The starting design is a nanobody modelled against an IclR family transcriptional regulator.

Target sequence: MQEEDDKDRLFVTALARGLQVMAAFRPGESALSNLEIAKRTGLPKSTVSRLTYTLTTLGYLSQDEHSGFYRLGVALLALGSVVLASYDIRQVAGPLMREFALENNVSISLAMRDGTDMVYLETYRSQSRVSVQLTVGSRVPIATTAIGRAFYAGLPVNVRQQLDGELATRYGERWPELQQRLQLAMAEYQRCGYSASFGEYEPDVMAVGVHLPSPTPGQPPMSLNASGPAFAFSAEVMQQQVAPALIALRQRIVPVT

Starting nanobody, numbered sequentially along the chain: QVQLVESGGGLVQAGGSLRLSCTASGRGLSFYDMAWFRQAPGKEREFLATVKANDGKTYYMDSVKGRFTISRDKGKNTVYLQMDSLKPEDTAVYYCTALLILLGSTQYWGQGTQVTVSS

Computed backbone of the complex, before any changes:
């Protein structure tokens, strides 16, 4: 089948397709077959086979000899480490976040925007045995998470309107419902100083979030959330105890400038 | 880096049809989710329809489902909005947008084309 969609001499289609293959992997999924990758990317199976061969050869995928399934290669972690080193706020926030998680028995995360998602830059888990597959580098949606809603609520109007365009394009028919929920979250944030997502991202996760404006030139705005399991944290506990503590933590992280 | 140009707008009688085109300059659209929005005077920008890059699936708002059809050409350089059974309520500036979704996203917008539906 002939590909005729790219007239840009500078754009390397094979590279873009290789990146699509790597982007098909989701948190909590350790391995994918070529068939599953083809279904997720919409690429022909023969194209996927050539791409997975190349990426495995270069160390960006690894293939299990018995199953033949692929996972992301450890080489990608080195690239992620370079990215993380550029965000100085992590040095101030990390120790405070760790202390907060222990004192409040919650998980706490710091994230920045990437497109329509938040990407976790720092996270500390509670002492709880309940496992959540969200780590540094994890992506969560802006529209349905407390951390994303807090980020959204703190944006300038023109930036928020641009983000609305991205969200609408991504979510299609779901956008009117998500937009309504975002507007409610923004109103709550303006009234109370935090956002909430009680079972709206994961059914058994309760979360509150706060916006972190850019602390210095060259650092992007971010957000924090605190979360716990619904069986241990009621909406009232989140709103009356966890959220005020998180607001106080934010003030300790963002320097007065 | 991607510049989108809408065309095909104009004046049409109620019940009529128009076909809008959105053409990229600089690079092709094969890796982009494409969508059409509109903005009527005094109203917020409204999402209408999208076509996904990875599988070509389309989604429509109820207000236009059955009347409007989004599509891509074979070269994936042009996206169309076929608008049938037009109503005066469809009068608006129509915008094309392209959203690149890999690990992050980048979105581009066209300048818009006016559609006016007379009663």
């Amino acid at each position: 089948m002939q590909e005729e969609d790219d007239k840009d001499r500078l754009f390397v289609t094979a590279l873009a397709r290789g990146l699509q293959v790597m982007a098909a992997f989701r948190p909590g999924e350790s391995a994918l077959s070529n068939l599953e990758i083809a279904k997720r990317t919409g690429l022909p199976k023969s194209t996927v086979s050539r791409l997975t061969y190349t990426l495995t050869t270069l160390g960006y995928l690894s293939q299990d000899e018995h199953s033949g399934f692929y996972r992301l290669g450890v080489a990608l972690l080195a690239l992620g480490s370079v990215v993380l080193a550029s965000y100085d706020i992590r040095q101030v926030a990390g120790p405070l976040m760790r202390e907060f998680a222990l004192e409040n028995n919650v998980s706490i995360s710091l994230a920045m925007r990437d497109g329509t998602d938040m990407v976790y830059l720092e996270t500390y888990r509670s002492q709880s045995r309940v496992s959540v597959q969200l780590t540094v580098g994890s992506r969560v949606p802006i529209a349905t998470t407390a951390i994303g809603r807090a980020f959204y609520a703190g944006l300038p109007v023109n930036v928020r309107q641009q983000l609305d365009g991205e969200l609408a394009t991504r979510y299609g028919e779901r956008w009117p419902e998500l937009q309504q929920r975002l507007q409610l979250a923004m109103a709550e944030y303006q009234r109370c100083g935090y956002s909430a997502s009680f079972g709206e991202y994961e059914p058994d996760v309760m979360a509150v979030g706060v916006h972190l404006p850019s602390p210095t030139p060259g650092q992007p705005p971010m957000s924090l959330n605190a979360s716990g399991p619904a069986f241990a944290f009621s909406a009232e506990v989140m709103q009356q105890q966890v959220a005020p503590a998180l607001i106080a933590l934010r003030q300790r992280i963002v320097p007065v400038t | 880096q991607v510049q989108l140009v809408e065309s095909g707008g104009g004046l049409v009688q109620a019940g009529g049809s128009l076909r809008l085109s959105c053409t990229a300059s600089g690079r092709g659209l094969s890796f982009y989710d494409m969508a059409w929005f509109r903005q009527a005077p005094g109203k917020e920008r409204e999402f209408l329809a999208t076509v996904k890059a990875n599988d070509g699936k389309t989604y429509y708002m109820d207000s236009v489902k059955g009347r409007f059809t989004i599509s891509r050409d074979k070269g994936k350089n042009t996206v169309y909005l076929q608008m049938d059974s037009l109503k005066p309520e469809d009068t608006a500036v129509y915008y094309c947008t392209a959203l690149l979704i890999l690990l992050g996203s980048t979105q581009y917008w066209g300048q818009g084309t006016q559609v006016t539906v007379s009663s």

The nanobody spans two mostly helical patches. CDR1 and the middle of CDR3 lie against the target's stretch from D8 to A23, while CDR2, the framework and the flanks of CDR3 cover the stretch from G165 to P176. Every structure here is computed, and every verdict on binding comes from a prediction, not a measurement.

## Trial 1: L102S

Q: What happens with L to S at position 102, in CDR3?

A: The mutation is computed to be unfavorable. Leucine rests against the target's helical L19 and Q20, and with serine the model finds no reliable pose. A small polar group probably cannot replace that hydrophobic cover.

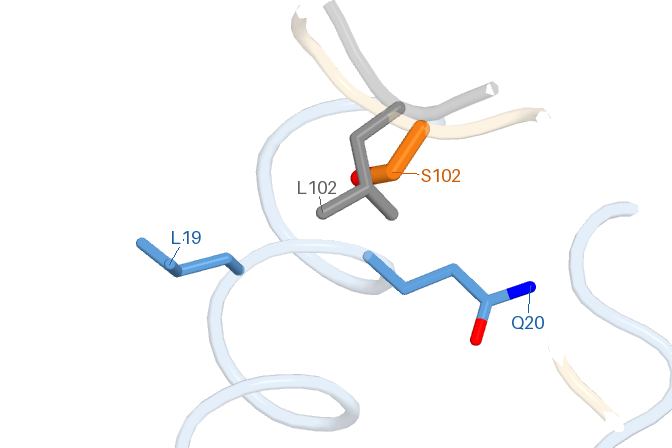
L102S beside target L19 and Q20, with the old side chain gray, the new one orange and target residues blue. The close-ups each come from a single predicted structure, whose polar contacts are dashed; the text goes by what most predictions agree on, which may be fewer bonds.

## Trial 2: D33G

Q: How does D to G at position 33, in CDR1, fare?

A: It is computed to be unfavorable, and the placement becomes uncertain. Aspartate only grazes the target's T169, so the contacts explain little. Glycine may loosen the loop.

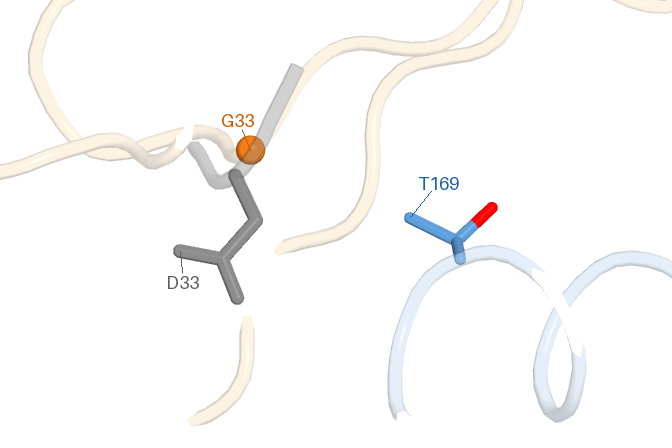
D33G with target T169.

## Trial 3: Q107I

Q: What about Q to I at position 107, in CDR3?

A: This swap is computed to be unfavorable, with no dependable pose. Glutamine packs against the target's E166 and hydrogen bonds to T169 and the backbone of G165 and E166. Isoleucine's side chain cannot form such bonds.

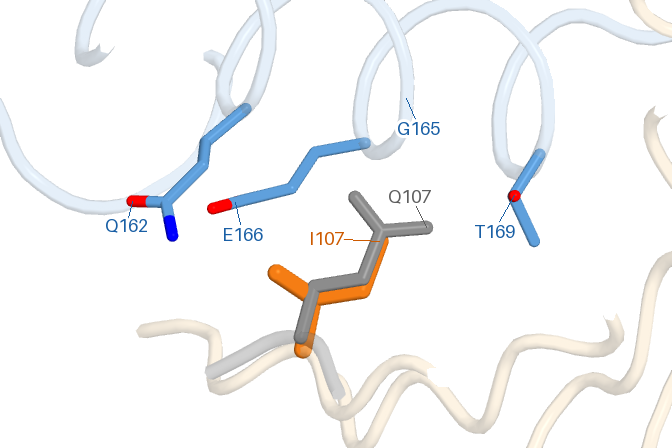
Q107I with target Q162, G165, E166 and T169.

## Trial 4: Y59F

Q: What comes of Y to F at position 59, in CDR2?

A: The mutation is computed to be favorable, and this design becomes the current lead. Tyrosine lies against the target's E173, whereas phenylalanine also reaches G172 and P176. Shedding the hydroxyl may let the ring settle more closely, although the binder's F37 loses touch with target A168.

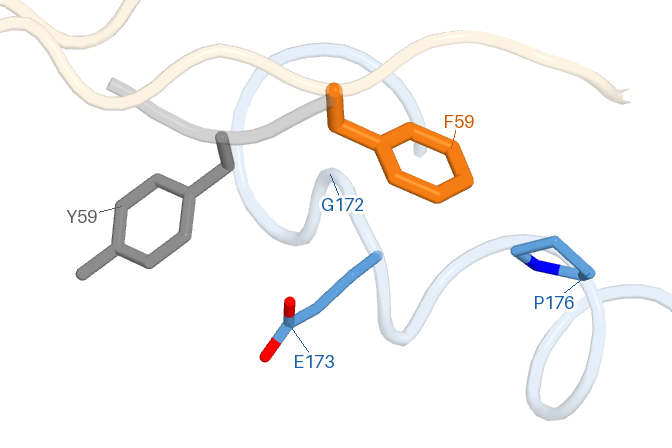
Y59F with target G172, E173 and P176.

## Trial 5: S105E

Q: How does the current lead take S to E at position 105, in CDR3?

A: The result is computed to be strongly unfavorable. Serine hydrogen bonds to the target's E166, and the glutamate variant cannot be placed reliably. Putting an acid beside another acid probably trades that bond for repulsion.

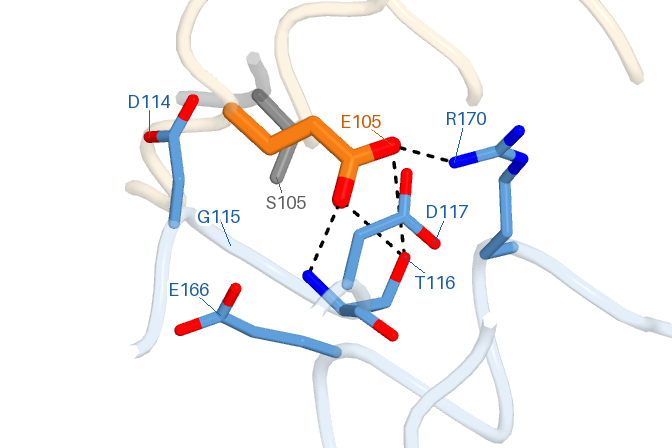
S105E with target D114, G115, T116, D117, E166 and R170.

## Trial 6: K52R

Q: What does K to R at position 52, in CDR2, do?

A: Although the charge is kept, it is computed to be highly unfavorable and yields no trustworthy pose. Lysine hydrogen bonds to the backbone of the target's T169 and R170. Arginine's broad, flat tip may not fit where the compact amine does.

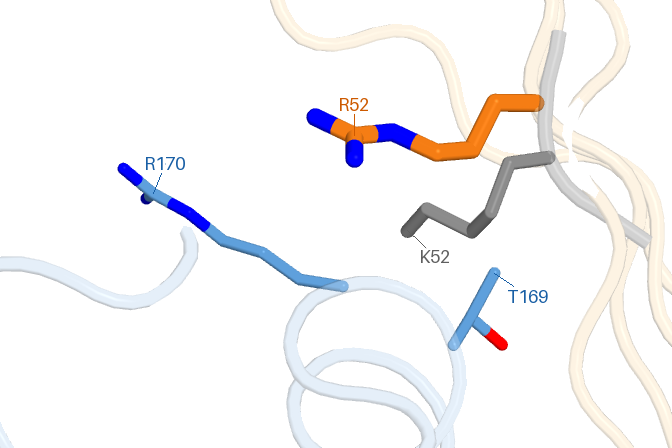
K52R with target T169 and R170.

## Trial 7: R27P

Q: And R to P at position 27, in CDR1?

A: Proline is computed to be very unfavorable, leaving the pose in doubt. In the current lead, arginine lies along the target's D8 and F11 and forms a salt bridge with D8. Proline lacks that reach and charge, and may also bend the loop.

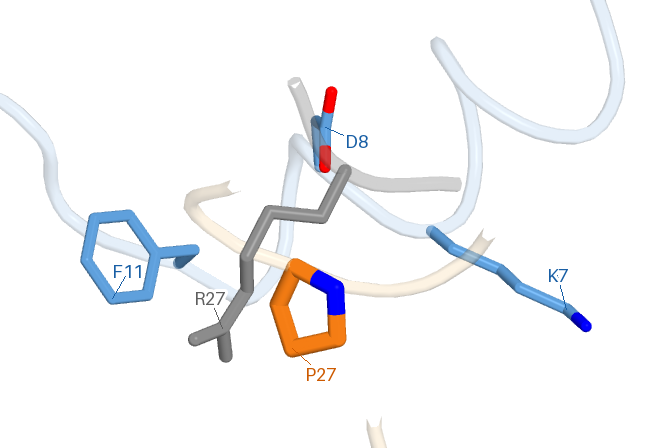
R27P with target K7, D8 and F11.

## Trial 8: Q107N

Q: What follows from Q to N at position 107, in CDR3?

A: The mutation is computed to be strongly unfavorable, with no convincing placement. Asparagine keeps the amide but is one carbon shorter, probably too short for glutamine's bonds to target G165, E166 and T169. Together with the isoleucine trial, this suggests that both length and polarity matter.

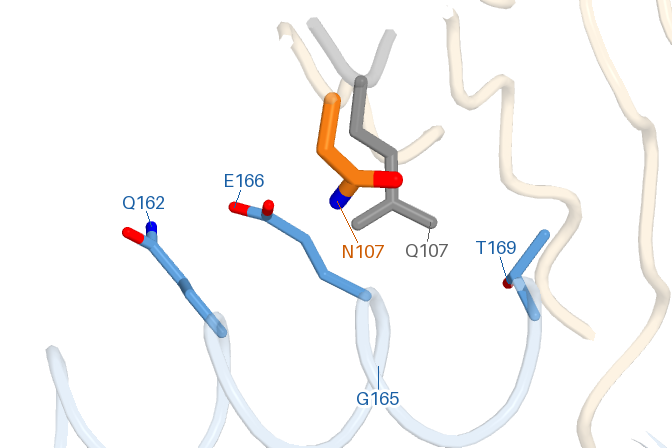
Q107N with target Q162, G165, E166 and T169.

## Trial 9: I101R

Q: How does I to R at position 101, in CDR3, turn out?

A: It is computed to be unfavorable. Like isoleucine, arginine packs against the target's R170. It adds a salt bridge to target D117, and the binder's S105 gains a backbone hydrogen bond to target D114. But the new positive charge sits near R170, and repulsion may outweigh those gains.

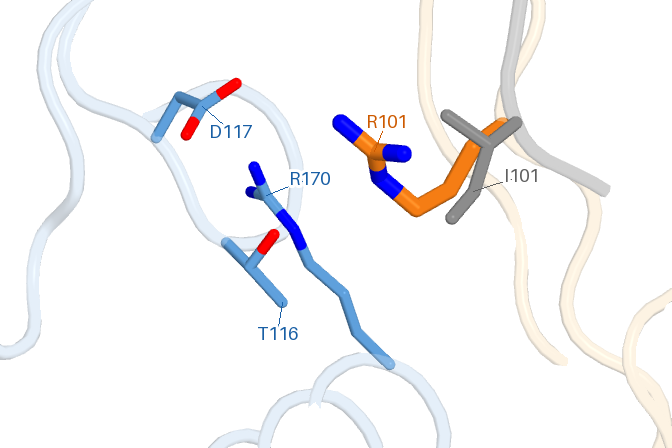
I101R with target T116, D117 and R170.

## Trial 10: L99R

Q: What is the effect of L to R at position 99, in CDR3?

A: Arginine here is computed to be very unfavorable, and no reliable pose emerges. Leucine nestles against the target's E166, T169 and R170. Although these residues are polar, their carbon atoms offer a surface that likely suits leucine better than a long, charged chain.

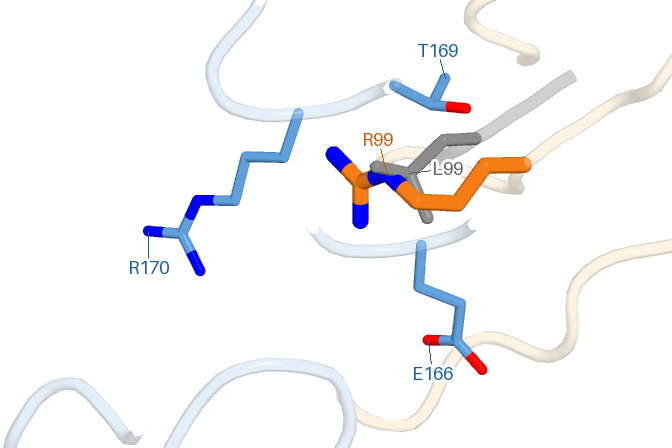
L99R with target E166, T169 and R170.

## Trial 11: G28D

Q: What happens with G to D at position 28, in CDR1?

A: This mutation is computed to be favorable and joins Y59F in the current lead. Glycine only brushes the target's D5, and aspartate has no consistent target contact, so the contacts do not explain the gain. A less flexible loop is one possibility.

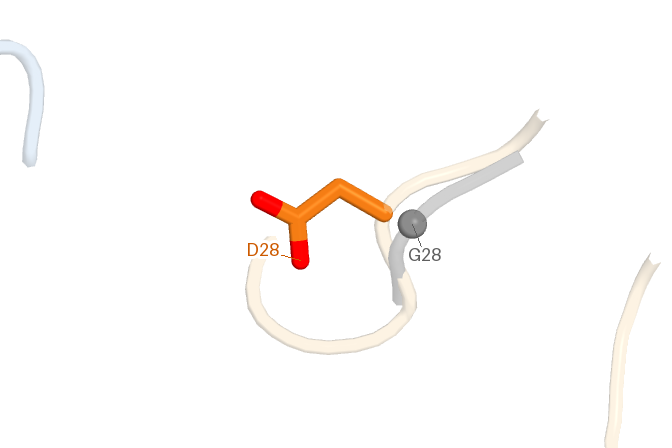
G28D, with the old binder laid onto the new pose and no target residue near enough to draw.

## Trial 12: I101L

Q: What about I to L at position 101, in CDR3?

A: The exchange is computed to be unfavorable. Both isomers pack against the target's R170, while elsewhere the binder's R27 loses its salt bridge to target D8. The local contacts give no clear reason, though with arginine also losing here, isoleucine's branching near the backbone may matter.

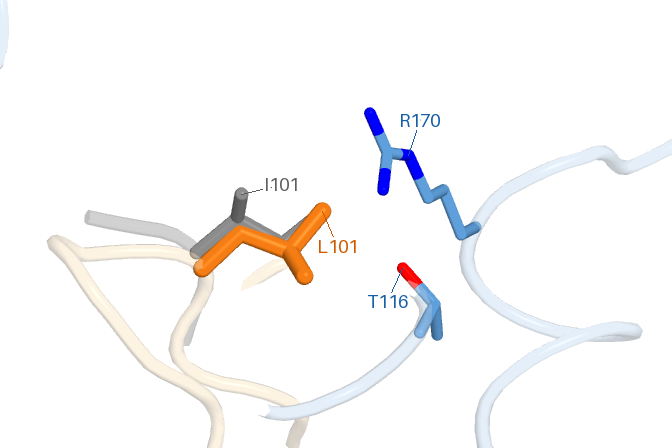
I101L with target T116 and R170.

## Trial 13: L103F

Q: How does L to F at position 103, in CDR3, fare?

A: Phenylalanine is computed to be favorable and is carried into the current lead. It keeps leucine's contact with the target's A23 and the backbone hydrogen bond to R139, and also reaches M22. The larger ring plausibly covers this hydrophobic patch better, even as the binder's L102 loses contact with A23.

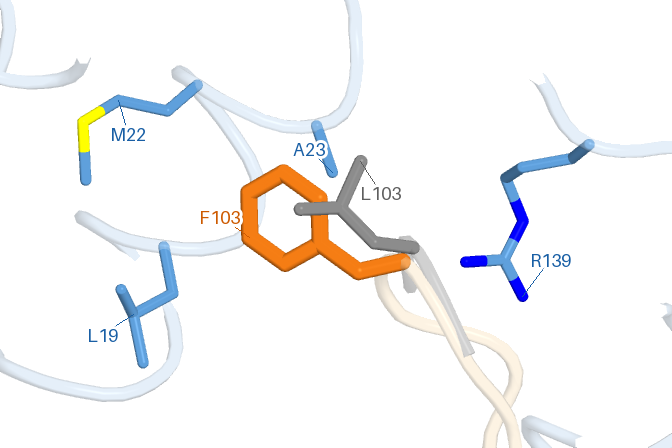
L103F with target L19, M22, A23 and R139.

## Trial 14: G104H

Q: What comes of G to H at position 104, in CDR3?

A: The outcome is computed to be strongly unfavorable. Glycine's backbone hydrogen bonds to D114 on a target strand, whereas histidine merely leans on that residue. The binder's L102 also loses target L19, suggesting that the added bulk displaces the loop.

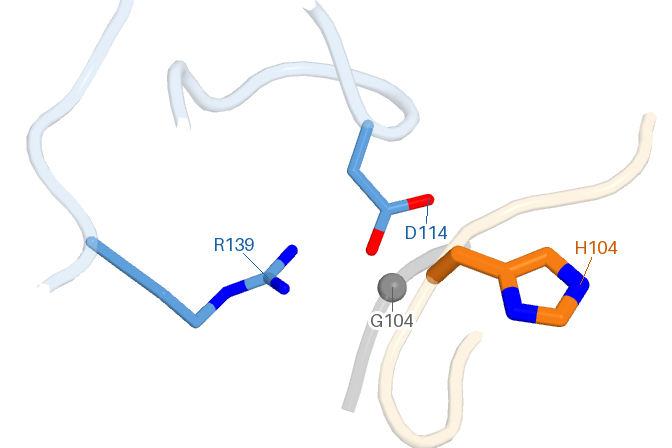
G104H with target D114 and R139.

## Trial 15: L99E

Q: What does L to E at position 99, in CDR3, do?

A: It is computed to be highly unfavorable, with no dependable pose. Glutamate replaces the leucine that lies against target E166, T169 and R170. Since both charges fare badly, losing hydrophobic packing is a likelier cause than the sign of the charge.

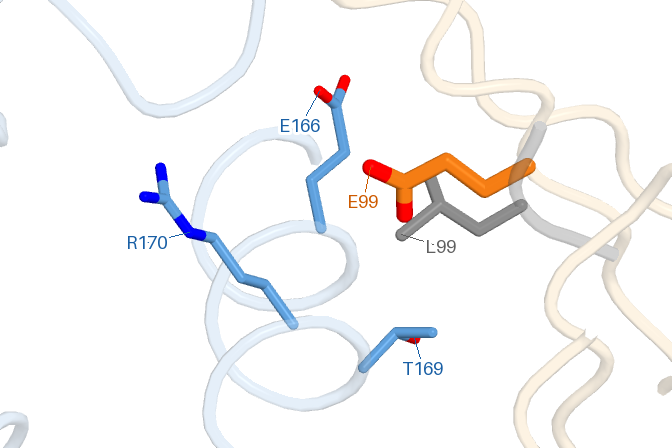
L99E with target E166, T169 and R170.

## What this target wants

The best design overall combines G28D, Y59F and L103F. It is computed to be far more favorable than the start, and its predicted interface is moderately confident.

Final sequence: QVQLVESGGGLVQAGGSLRLSCTASGRDLSFYDMAWFRQAPGKEREFLATVKANDGKTFYMDSVKGRFTISRDKGKNTVYLQMDSLKPEDTAVYYCTALLILFGSTQYWGQGTQVTVSS

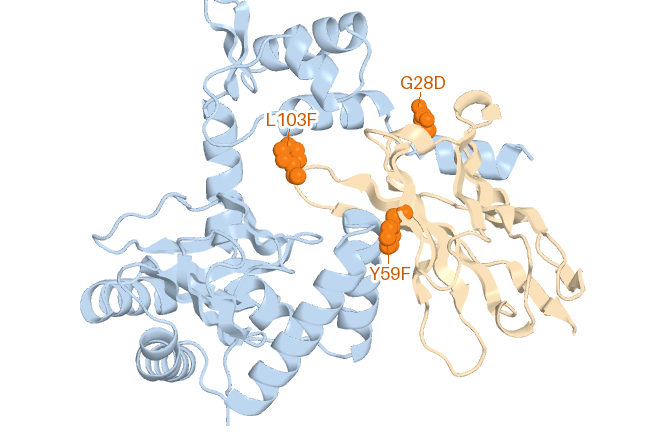
The whole final complex, with the target pale blue, the binder pale orange and the side chains that differ from the start as orange spheres.

The predictions favor hydrophobic side chains on both patches. On one, the binder's L102 and F103 cover target L19, Q20, M22 and A23. On the other, its L99, I101 and F59 lie along the target from E166 to P176.

They also favor polar groups of the right reach: lysine at binder position 52 and glutamine at 107 for the target's helical backbone, and serine at 105 for target E166. Binder position 104 does better as glycine, 27 as arginine, and 28 and 33 as aspartate, the last two for unclear reasons.

The models argue against charge at binder positions 99 and 101, an acid at 105, bulk at 104, a small polar residue at 102 and proline at 27. Even conservative swaps at 52, 101 and 107 are predicted to weaken binding.